Client: The target is the ribbon-helix-helix protein CopG domain-containing protein from Halobacteria: MFDMAKEKFGVAVDEEIVREVDELVAECDDLGASRSEIVEAVLTAFVQSETKHVERVREIIIRKRKGGF
The starting antibody Fv, numbered sequentially along each chain, is: VH: EVQLLESGGGLVQPGGSLRLSCAASGFTIRTYSMSWVRQAPGKGLEWVSSIIGSAGYTYYADSVKGRFTISRDNSKNTLYLQMNSLRAEDTAVYYCARLAVVQHGGRIESPVWGQGTTVTVSS VL: QAVLTQPASLSASPGASASLTCTLRSGIDVGIYFIYWYQQKPGSPPQYLLRYRSDSDKQQGSGVPSRFSGSKDASANAGILLISGLQSEDEADYYCMINHNSGKVFGGGTKLTVL

Modelled complex:
């Protein structure tokens, strides 16, 4: 696969969520995958899923603001 | 101090069932990947099962699929292994373990093992 | 065919070095894997020593002496645990492990005797 243009960007995410991403990196180390590759895989899985993306994002944000998660 | 304490081992006949428990302290089990690893007498280590992350996806070694179920109770901070249809070759010390090496920020979470609980399957 | 193969035993003298090998099955390239190493003494659970993928991507367990180190022999398709300056307390069983296909795989273990 040709390497597509990459964009670097920074975000603020709960430390516990980032730790869970880093645990996923460790669990997939048989692929030799980088942190960036794992994050891209997670984003790809969501945006290309068949879910109702806007509704799902709204649900998560609202639940988190109420102290869920 | 992170600690894991297994219990529930014992003597059981072939075809029987047993449930192992692993009480965790010093961390909240809910978001951690956890594993069971066993060691038959005089033999090496064999991975049995893992439960992964907060979503709790489960994975099993082929030798135990369909017979063993890994689960957890987050309110009790406890991991379980339900063992059904036990066979003589399931005889082992069973270890509860948190096996991932996670480097996050300026800290490292290293593997932690319990002391083990002995399961003997004998007729 | 075993996914990971370790020699059953190895002997070495105090003060010398021991090289413990962990060979991956043909078709599984050692180059991309973290090879995890554990020490187990009789009657005790295993203890994590270190993991090694490359010199720039490795991690030593807390309190593990620097005389323990990891490397690889690509021509042998093997991970290596090197123990230098052997001491009597290094006498133990040593296991390698990899994450493989969403599971974990241990080698058969090497009993190191220091004599």
């Amino acid at each position: 696969m040709f390497d597509m243009a990459k964009e670097k960007f920074g975000v603020a995410v709960d430390e516990e969520i980032v730790r869970e991403v880093d645990e996923l990196v460790a669990e997939c180390d048989d692929l030799g995958a980088s942190r960036s590759e794992i994050v891209e895989a997670v984003l790809t899985a969501f945006v290309q899923s068949e879910t109702k993306h806007v509704e799902r994002v709204r649900e998560i944000i609202i639940r988190k603001r109420k102290g869920g998660f | 101090e992170v600690q894991l304490l297994e219990s529930g081992g014992g003597l059981v006949q072939p075809g029987g069932s047993l449930r192992l428990s692993c009480a965790a302290s010093g961390f909240t089990i809910r978001t951690y990947s956890m594993s069971w690893v066993r060691q038959a007498p005089g033999k090496g280590l064999e991975w049995v099962s893992s439960i992964i992350g907060s979503a709790g996806y489960t994975y099993y070694a082929d030798s135990v699929k369909g017979r063993f179920t890994i689960s957890r109770d987050n309110s009790k901070n406890t991991l379980y292994l339900q063992m059904n249809s036990l066979r003589a070759e399931d005889t082992a010390v069973y270890y509860c373990a948190r096996l991932a090496v996670v480097q996050h920020g300026g800290r490292i979470e290293s593997p932690v093992w319990g002391q083990g609980t002995t399961v003997t399957v004998s007729s | 065919q075993a996914v990971l193969t370790q020699p059953a035993s190895l002997s070495a003298s105090p003060g010398a070095s021991a090289s413990l090998t962990c060979t991956l099955r043909s078709g599984i390239d050692v180059g991309i894997y973290f090879i995890y190493w554990y020490q187990q003494k009789p009657g005790s659970p295993p203890q994590y020593l270190l993991r090694y993928r490359s010199d720039s991507d490795k991690q030593q367990g807390s309190g593990v002496p620097s005389r323990f180190s990891g490397s690889k022999d690509a021509s042998a398709n093997a991970g290596i645990l090197l123990i230098s300056g052997l001491q009597s307390e290094d006498e133990a069983d040593y296991y390698c492990m990899i994450n493989h296909n969403s599971g974990k795989v241990f080698g058969g273990g090497t009993k190191l005797t220091v004599l």

Consultant: Every structure and binding outcome here is a computed prediction, not a measurement.

Client: Tell me whether the light-chain variant L:p.Asn99Arg gains or loses affinity for the target.

Consultant: Neither; predicted affinity is about the same, so the starting design remains our reference. In CDR-L3, L:Asn99 rests against target Asp29 and hydrogen-bonds to it. Arginine could pair with that acid, but its placement is too uncertain to tell.

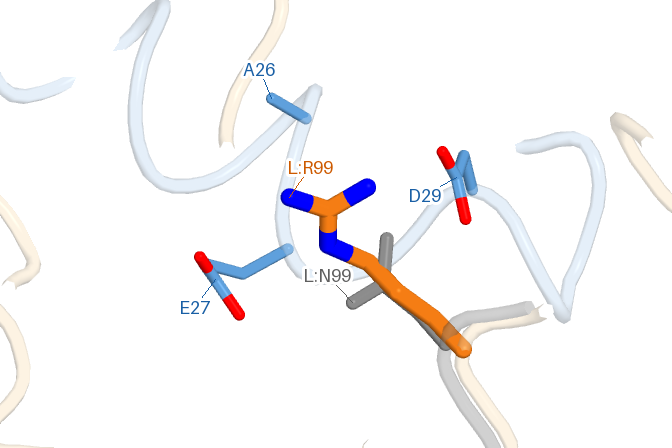
L:p.Asn99Arg, with the old side chain in gray, the new one in orange, and target Ala26, Glu27 and Asp29 in blue. Dashes in these pictures mark polar contacts in a single prediction; the text counts only contacts that most of the models share.

Client: Does combining it with H:p.Tyr32Arg in the heavy chain cost us anything in binding?

Consultant: No cost; predicted binding holds, and the reference stays. L:Arg99 now forms salt bridges with target Glu27 and Asp29. In CDR-H1, H:Tyr32 lies against target Arg19, and arginine keeps that contact but brings like charges together. Attraction and repulsion may offset each other, though L:Arg99 alone shows no benefit either.

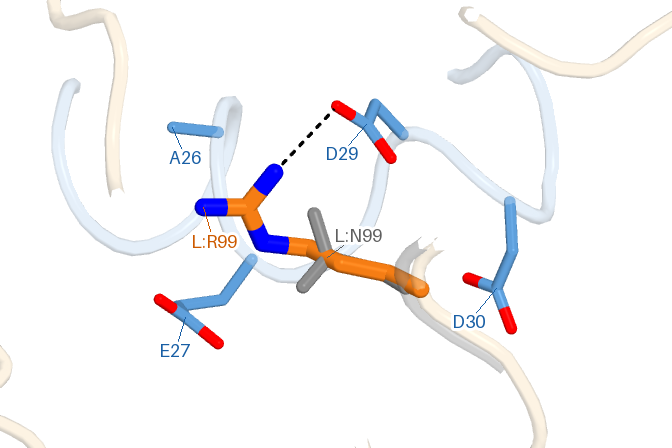
L:p.Asn99Arg with target Ala26, Glu27, Asp29 and Asp30.

Client: If the reference acquires H:p.Ile52Leu, which direction would binding move?

Consultant: Probably nowhere; the prediction is flat, so it is not kept. In CDR-H2, H:Ile52 only grazes target Glu27, while leucine settles against it. Elsewhere, L:Ile32 loses contact with target Leu31, so this looks like an even trade in packing.

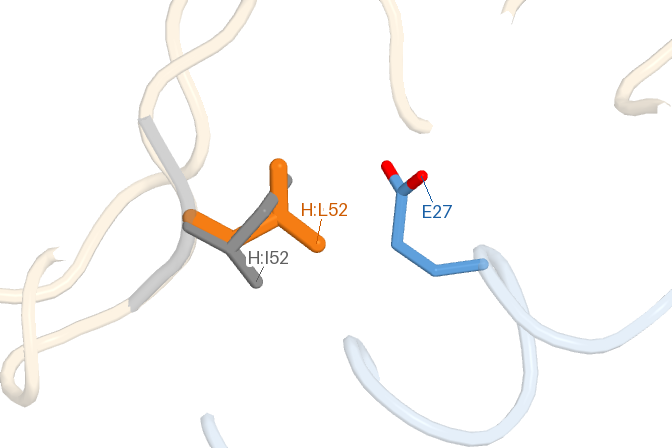
H:p.Ile52Leu beside target Glu27.

Client: Does the variant with H:p.Thr31Lys and H:p.Glu109Ala gain or lose affinity?

Consultant: It loses predicted affinity and is dropped. H:Thr31 in CDR-H1 hydrogen-bonds to target Glu16, touches Glu20 and bonds to Arg19 through its backbone. H:Glu109 in CDR-H3 forms a salt bridge with that same arginine. Neither replacement can be placed reliably. Alanine cannot keep the bridge, and lysine may fit poorly in threonine's space, but either could be responsible.

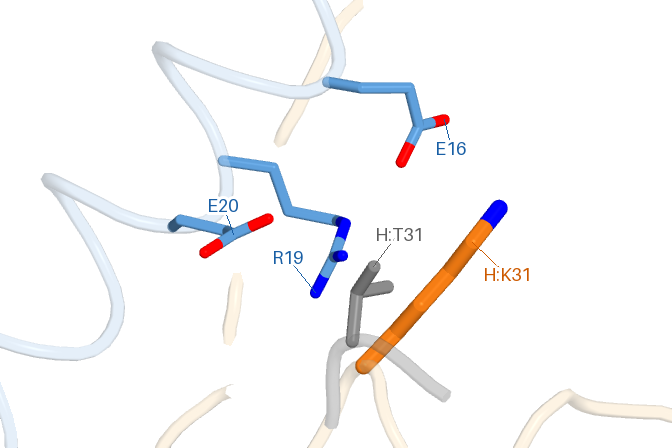
H:p.Thr31Lys with target Glu16, Arg19 and Glu20.

Client: Do H:p.Ile52Lys and H:p.Val102His cost us anything?

Consultant: Yes, predicted binding weakens, so the reference stands. H:Ile52 has little contact with target Glu27 to lose, whereas H:Val102 in CDR-H3 sits against target Asp22 and Glu23. A histidine ring might crowd that spot, but without a dependable arrangement for either new residue, the contacts cannot explain the loss.

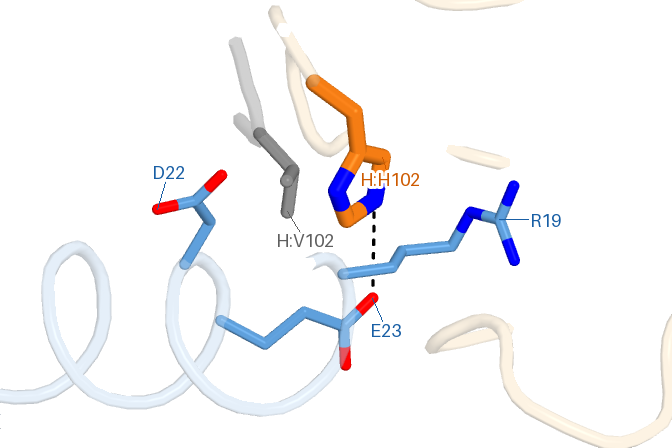
H:p.Val102His with target Arg19, Asp22 and Glu23.

Client: Suppose the reference acquires H:p.Ala100Asn. Which way would binding move?

Consultant: Upward, by the prediction, and this becomes the reference. In CDR-H3, H:Ala100 scarcely reaches target Glu23, Ala26 and Glu27. Asparagine hydrogen-bonds to both glutamates and rests on the alanine. Its longer, polar side chain plausibly suits this acidic helix face, even though the H:His104 hydrogen bond to target Asp22 and the H:Glu109 salt bridge to target Arg19 disappear.

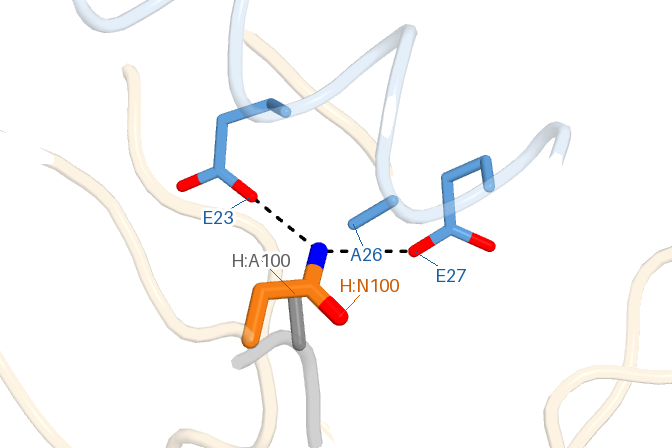
H:p.Ala100Asn with target Glu23, Ala26 and Glu27.

Client: Tell me whether L:p.Tyr33Ser with L:p.Asn99Arg gains or loses affinity.

Consultant: It gains predicted affinity, and both substitutions carry forward. In CDR-L1, L:Tyr33 leans on target Asp30, which the smaller serine only brushes. L:Asn99 hydrogen-bonds to target Asp29 and the Ala26 backbone; arginine instead forms salt bridges with Glu27 and Asp29 and lies against Asp30.

Elsewhere, H:Arg30 gains a salt bridge to target Glu16 and H:Tyr32 a hydrogen bond to target Arg19, while L:Lys104 loses its bridge to target Glu27. Removing the ring may give arginine room, but neither substitution is isolated on this reference.

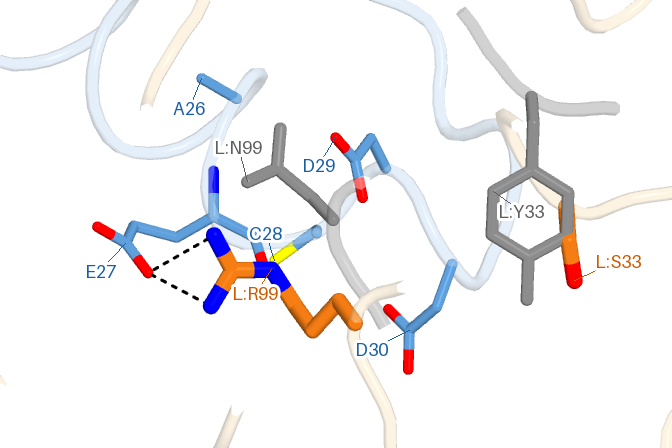
L:p.Asn99Arg and L:p.Tyr33Ser with target Ala26 through Asp30.

Client: Is there any binding cost to H:p.Ser33Ala with L:p.Tyr36His?

Consultant: No, modelled binding improves, making this the reference. H:Ser33 in CDR-H1 hydrogen-bonds to target Glu23 and Glu27, while alanine simply nestles against Glu23. In CDR-L1, L:His36 keeps tyrosine's hydrogen bond to target Asp29 with a smaller ring. L:Phe34 gains a backbone-to-backbone bond with that aspartate, and L:Ser33 now rests on target Asp30. The light-chain loop may be seating more closely, though the credit belongs to the pair.

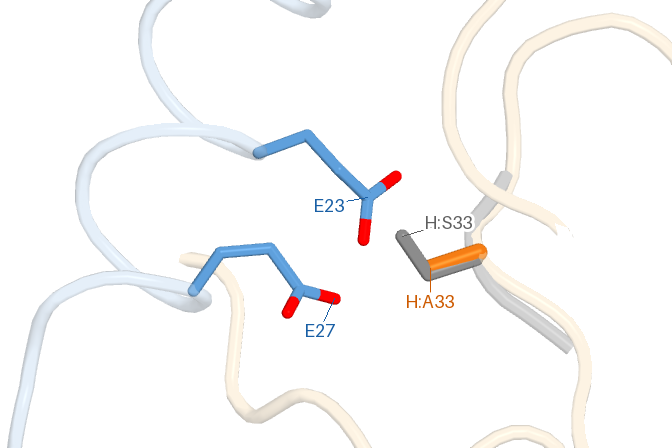
H:p.Ser33Ala with target Glu23 and Glu27.

Client: If we add H:p.Asn100Ala and L:p.Ile32Gly, where would binding go?

Consultant: Probably nowhere; it is predicted to stay level, and neither is kept. H:Ala100 gives up the hydrogen bonds to target Glu23 and Glu27. In CDR-L1, L:Gly32 exchanges isoleucine's contact with target Leu31 for a backbone bond to target Gly32. That could be compensation, or the lost contacts may matter little here.

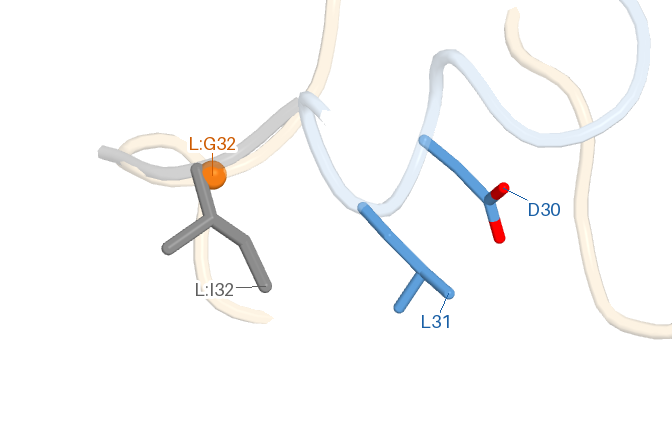
L:p.Ile32Gly with target Asp30 and Leu31.

Client: Does H:p.Asn100Ala paired with H:p.Gln103Glu gain or lose affinity?

Consultant: Neither; computed affinity is about unchanged, and the reference stays. In CDR-H3, both H:Gln103 and its replacement only skim target Asp22, perhaps explaining why the added negative charge is tolerated. H:Ala100 again forfeits asparagine's hydrogen bonds, and no new contact accounts for the level result.

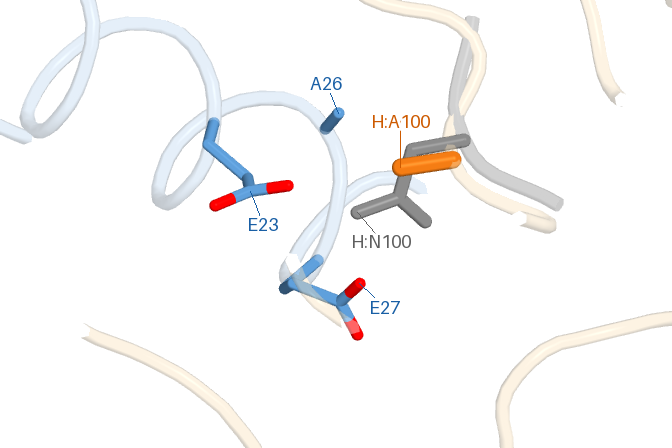
H:p.Asn100Ala with target Glu23, Ala26 and Glu27.

Client: Do H:p.Ser54Pro and L:p.Asn101Ser cost us anything?

Consultant: Yes, binding is predicted to fall, so both are discarded. H:Ser54 in CDR-H2 hydrogen-bonds to target Glu20. Proline, with neither a hydroxyl nor a backbone NH to donate, hardly meets it. In CDR-L3, L:Asn101 has only a glancing contact with target Asp30, and serine has no stable one. L:Arg99 also loses its hold on target Ala26. The missing serine bond is a plausible cause, but it is not isolated.

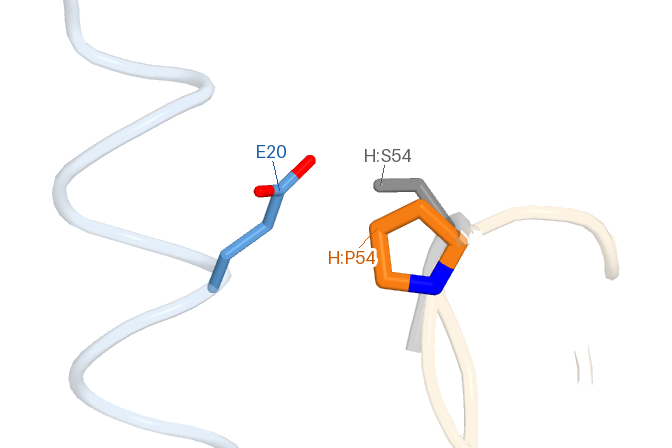
H:p.Ser54Pro beside target Glu20.

Client: Were the reference to acquire H:p.Ser54Lys and H:p.Val102Met, which direction would binding move?

Consultant: Downward, the prediction says, so we keep the reference. H:Lys54 bonds to target Glu20 through its backbone, replacing serine's side-chain bond without forming a salt bridge. H:Met102 keeps valine's contacts with target Asp22 and Glu23 and also reaches Arg19. However, H:Ala33 comes off target Glu23 and H:His104 off target Val18, suggesting that extra length disturbs the surrounding fit.

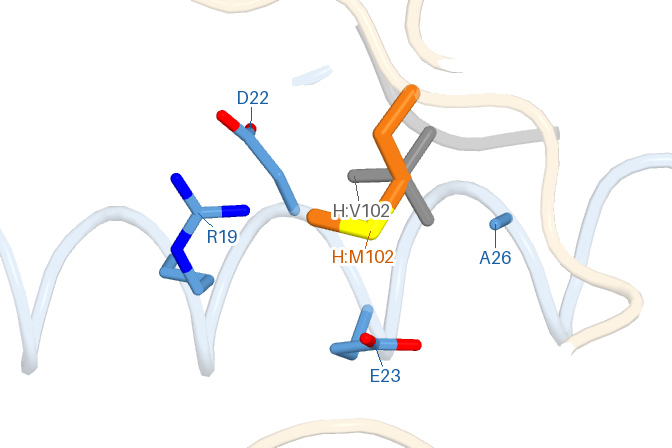
H:p.Val102Met with target Arg19, Asp22, Glu23 and Ala26.

Client: Tell me whether H:p.Asn100Ala alone gains or loses affinity.

Consultant: Neither; predicted affinity is about the same, and H:Asn100 stays. Alanine loses the hydrogen bonds to target Glu23 and Glu27 and makes only faint contact with Ala26 and Glu27. So asparagine helps the starting design yet seems dispensable in this one, perhaps because the contacts acquired since then support the interface.

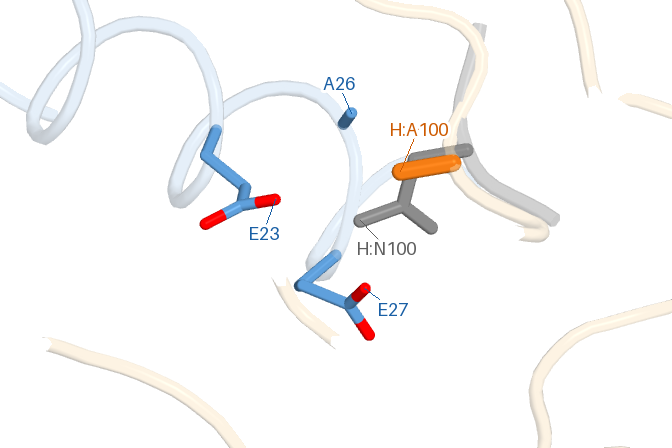
H:p.Asn100Ala with target Glu23, Ala26 and Glu27.

Client: Would H:p.Val102Gln with L:p.Arg99Lys cost us any binding?

Consultant: Yes, modelled binding drops, and neither is adopted. H:Gln102 retains valine's packing and adds hydrogen bonds to target Glu23 and the Arg19 backbone. L:Lys99 keeps the salt bridge to target Asp29 but loses arginine's contact with Glu27. As in the methionine variant, H:Ala33 and H:His104 lose packing on target Glu23 and Val18, respectively. That repetition casts suspicion on replacing valine, without clearing the lysine.

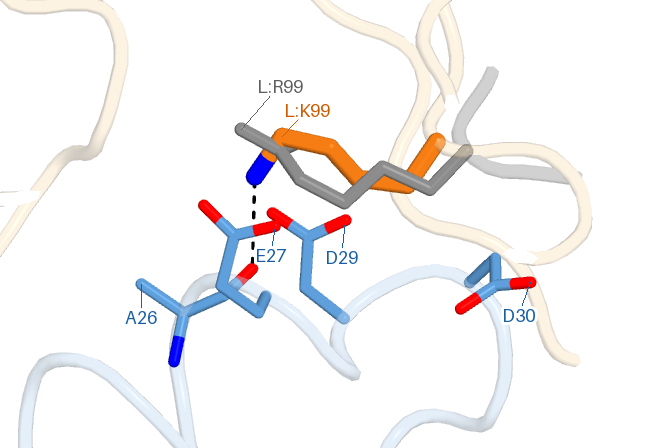
L:p.Arg99Lys with target Ala26, Glu27, Asp29 and Asp30.

Client: Imagine adding H:p.Arg30Asn and L:p.Ser33Ala. Which way would binding go?

Consultant: Probably nowhere; it is expected to stay flat, leaving the reference in place. In CDR-H1, H:Asn30 loses arginine's salt bridge to target Glu16 and finds no lasting partner. L:Ala33 rests on target Asp30 just as serine does. Neither that bridge nor the serine hydroxyl appears essential here.

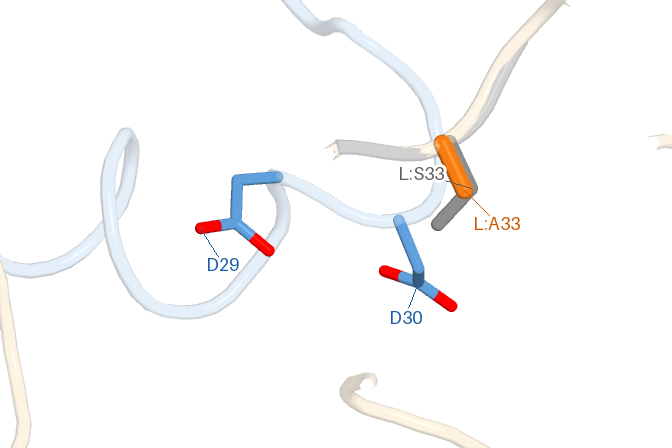
L:p.Ser33Ala with target Asp29 and Asp30.

Client: Does the variant with H:p.Ala33Asn and L:p.Arg99Asn gain or lose affinity?

Consultant: It gains predicted affinity and becomes the reference. H:Asn33 keeps alanine's contact with target Glu23, bonds to it through the backbone and adds a hydrogen bond to Glu27. L:Asn99 replaces arginine's salt bridge to target Asp29 with a hydrogen bond, while still bonding to the Ala26 backbone and touching Glu27 and Asp30. Neutral amides seem to serve these acids well, though their separate contributions are unknown.

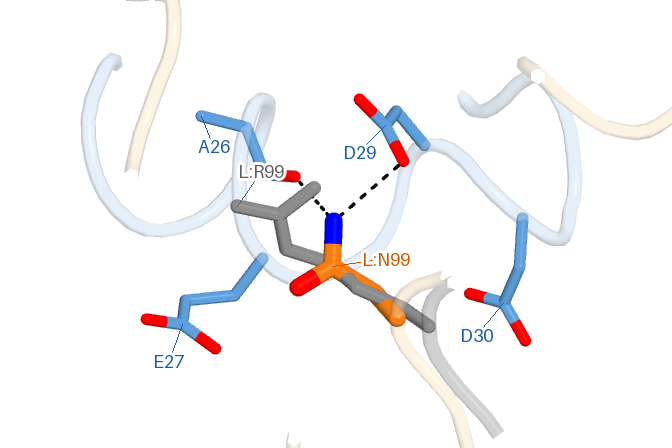
L:p.Arg99Asn with target Ala26, Glu27, Asp29 and Asp30.

Client: Which design comes out best overall?

Consultant: That latest reference: VH: EVQLLESGGGLVQPGGSLRLSCAASGFTIRTYNMSWVRQAPGKGLEWVSSIIGSAGYTYYADSVKGRFTISRDNSKNTLYLQMNSLRAEDTAVYYCARLNVVQHGGRIESPVWGQGTTVTVSS VL: QAVLTQPASLSASPGASASLTCTLRSGIDVGISFIHWYQQKPGSPPQYLLRYRSDSDKQQGSGVPSRFSGSKDASANAGILLISGLQSEDEADYYCMINHNSGKVFGGGTKLTVL

Relative to the start, it carries H:p.Ser33Asn, H:p.Ala100Asn, L:p.Tyr33Ser and L:p.Tyr36His, with L:Asn99 restored. Its predicted binding is far better than the starting design's, with moderate confidence in the modelled interface.

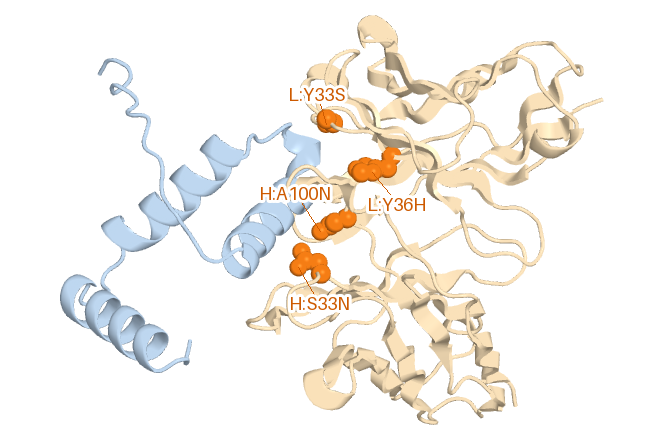
The whole final complex, with the target pale blue, the binder pale orange and side chains that differ from the start as orange spheres.

Client: What does this target want from a binder?

Consultant: The predictions favor compact hydrogen-bond donors along its acidic, mostly helical surface. H:Asn33 and H:Asn100 serve target Glu23 and Glu27, although H:Asn100's benefit depends on context. L:His36 and L:Asn99 bond to target Asp29, and H:Ser54 to target Glu20. Beside target Asp30, a small residue such as L:Ser33 suffices. H:Val102 supplies compact packing against target Asp22 and Glu23, while H:Thr31, H:Tyr32, H:His104 and H:Glu109 surround target Arg19.

The predictions argue against enlarging H:Val102, putting proline or lysine in place of H:Ser54, or combining H:Lys31 with H:Ala109, though all those warnings come from paired substitutions. Added positive charge brings no dependable gain, despite the target's acidity. They favor side chains that reach the acids while letting neighboring residues stay seated.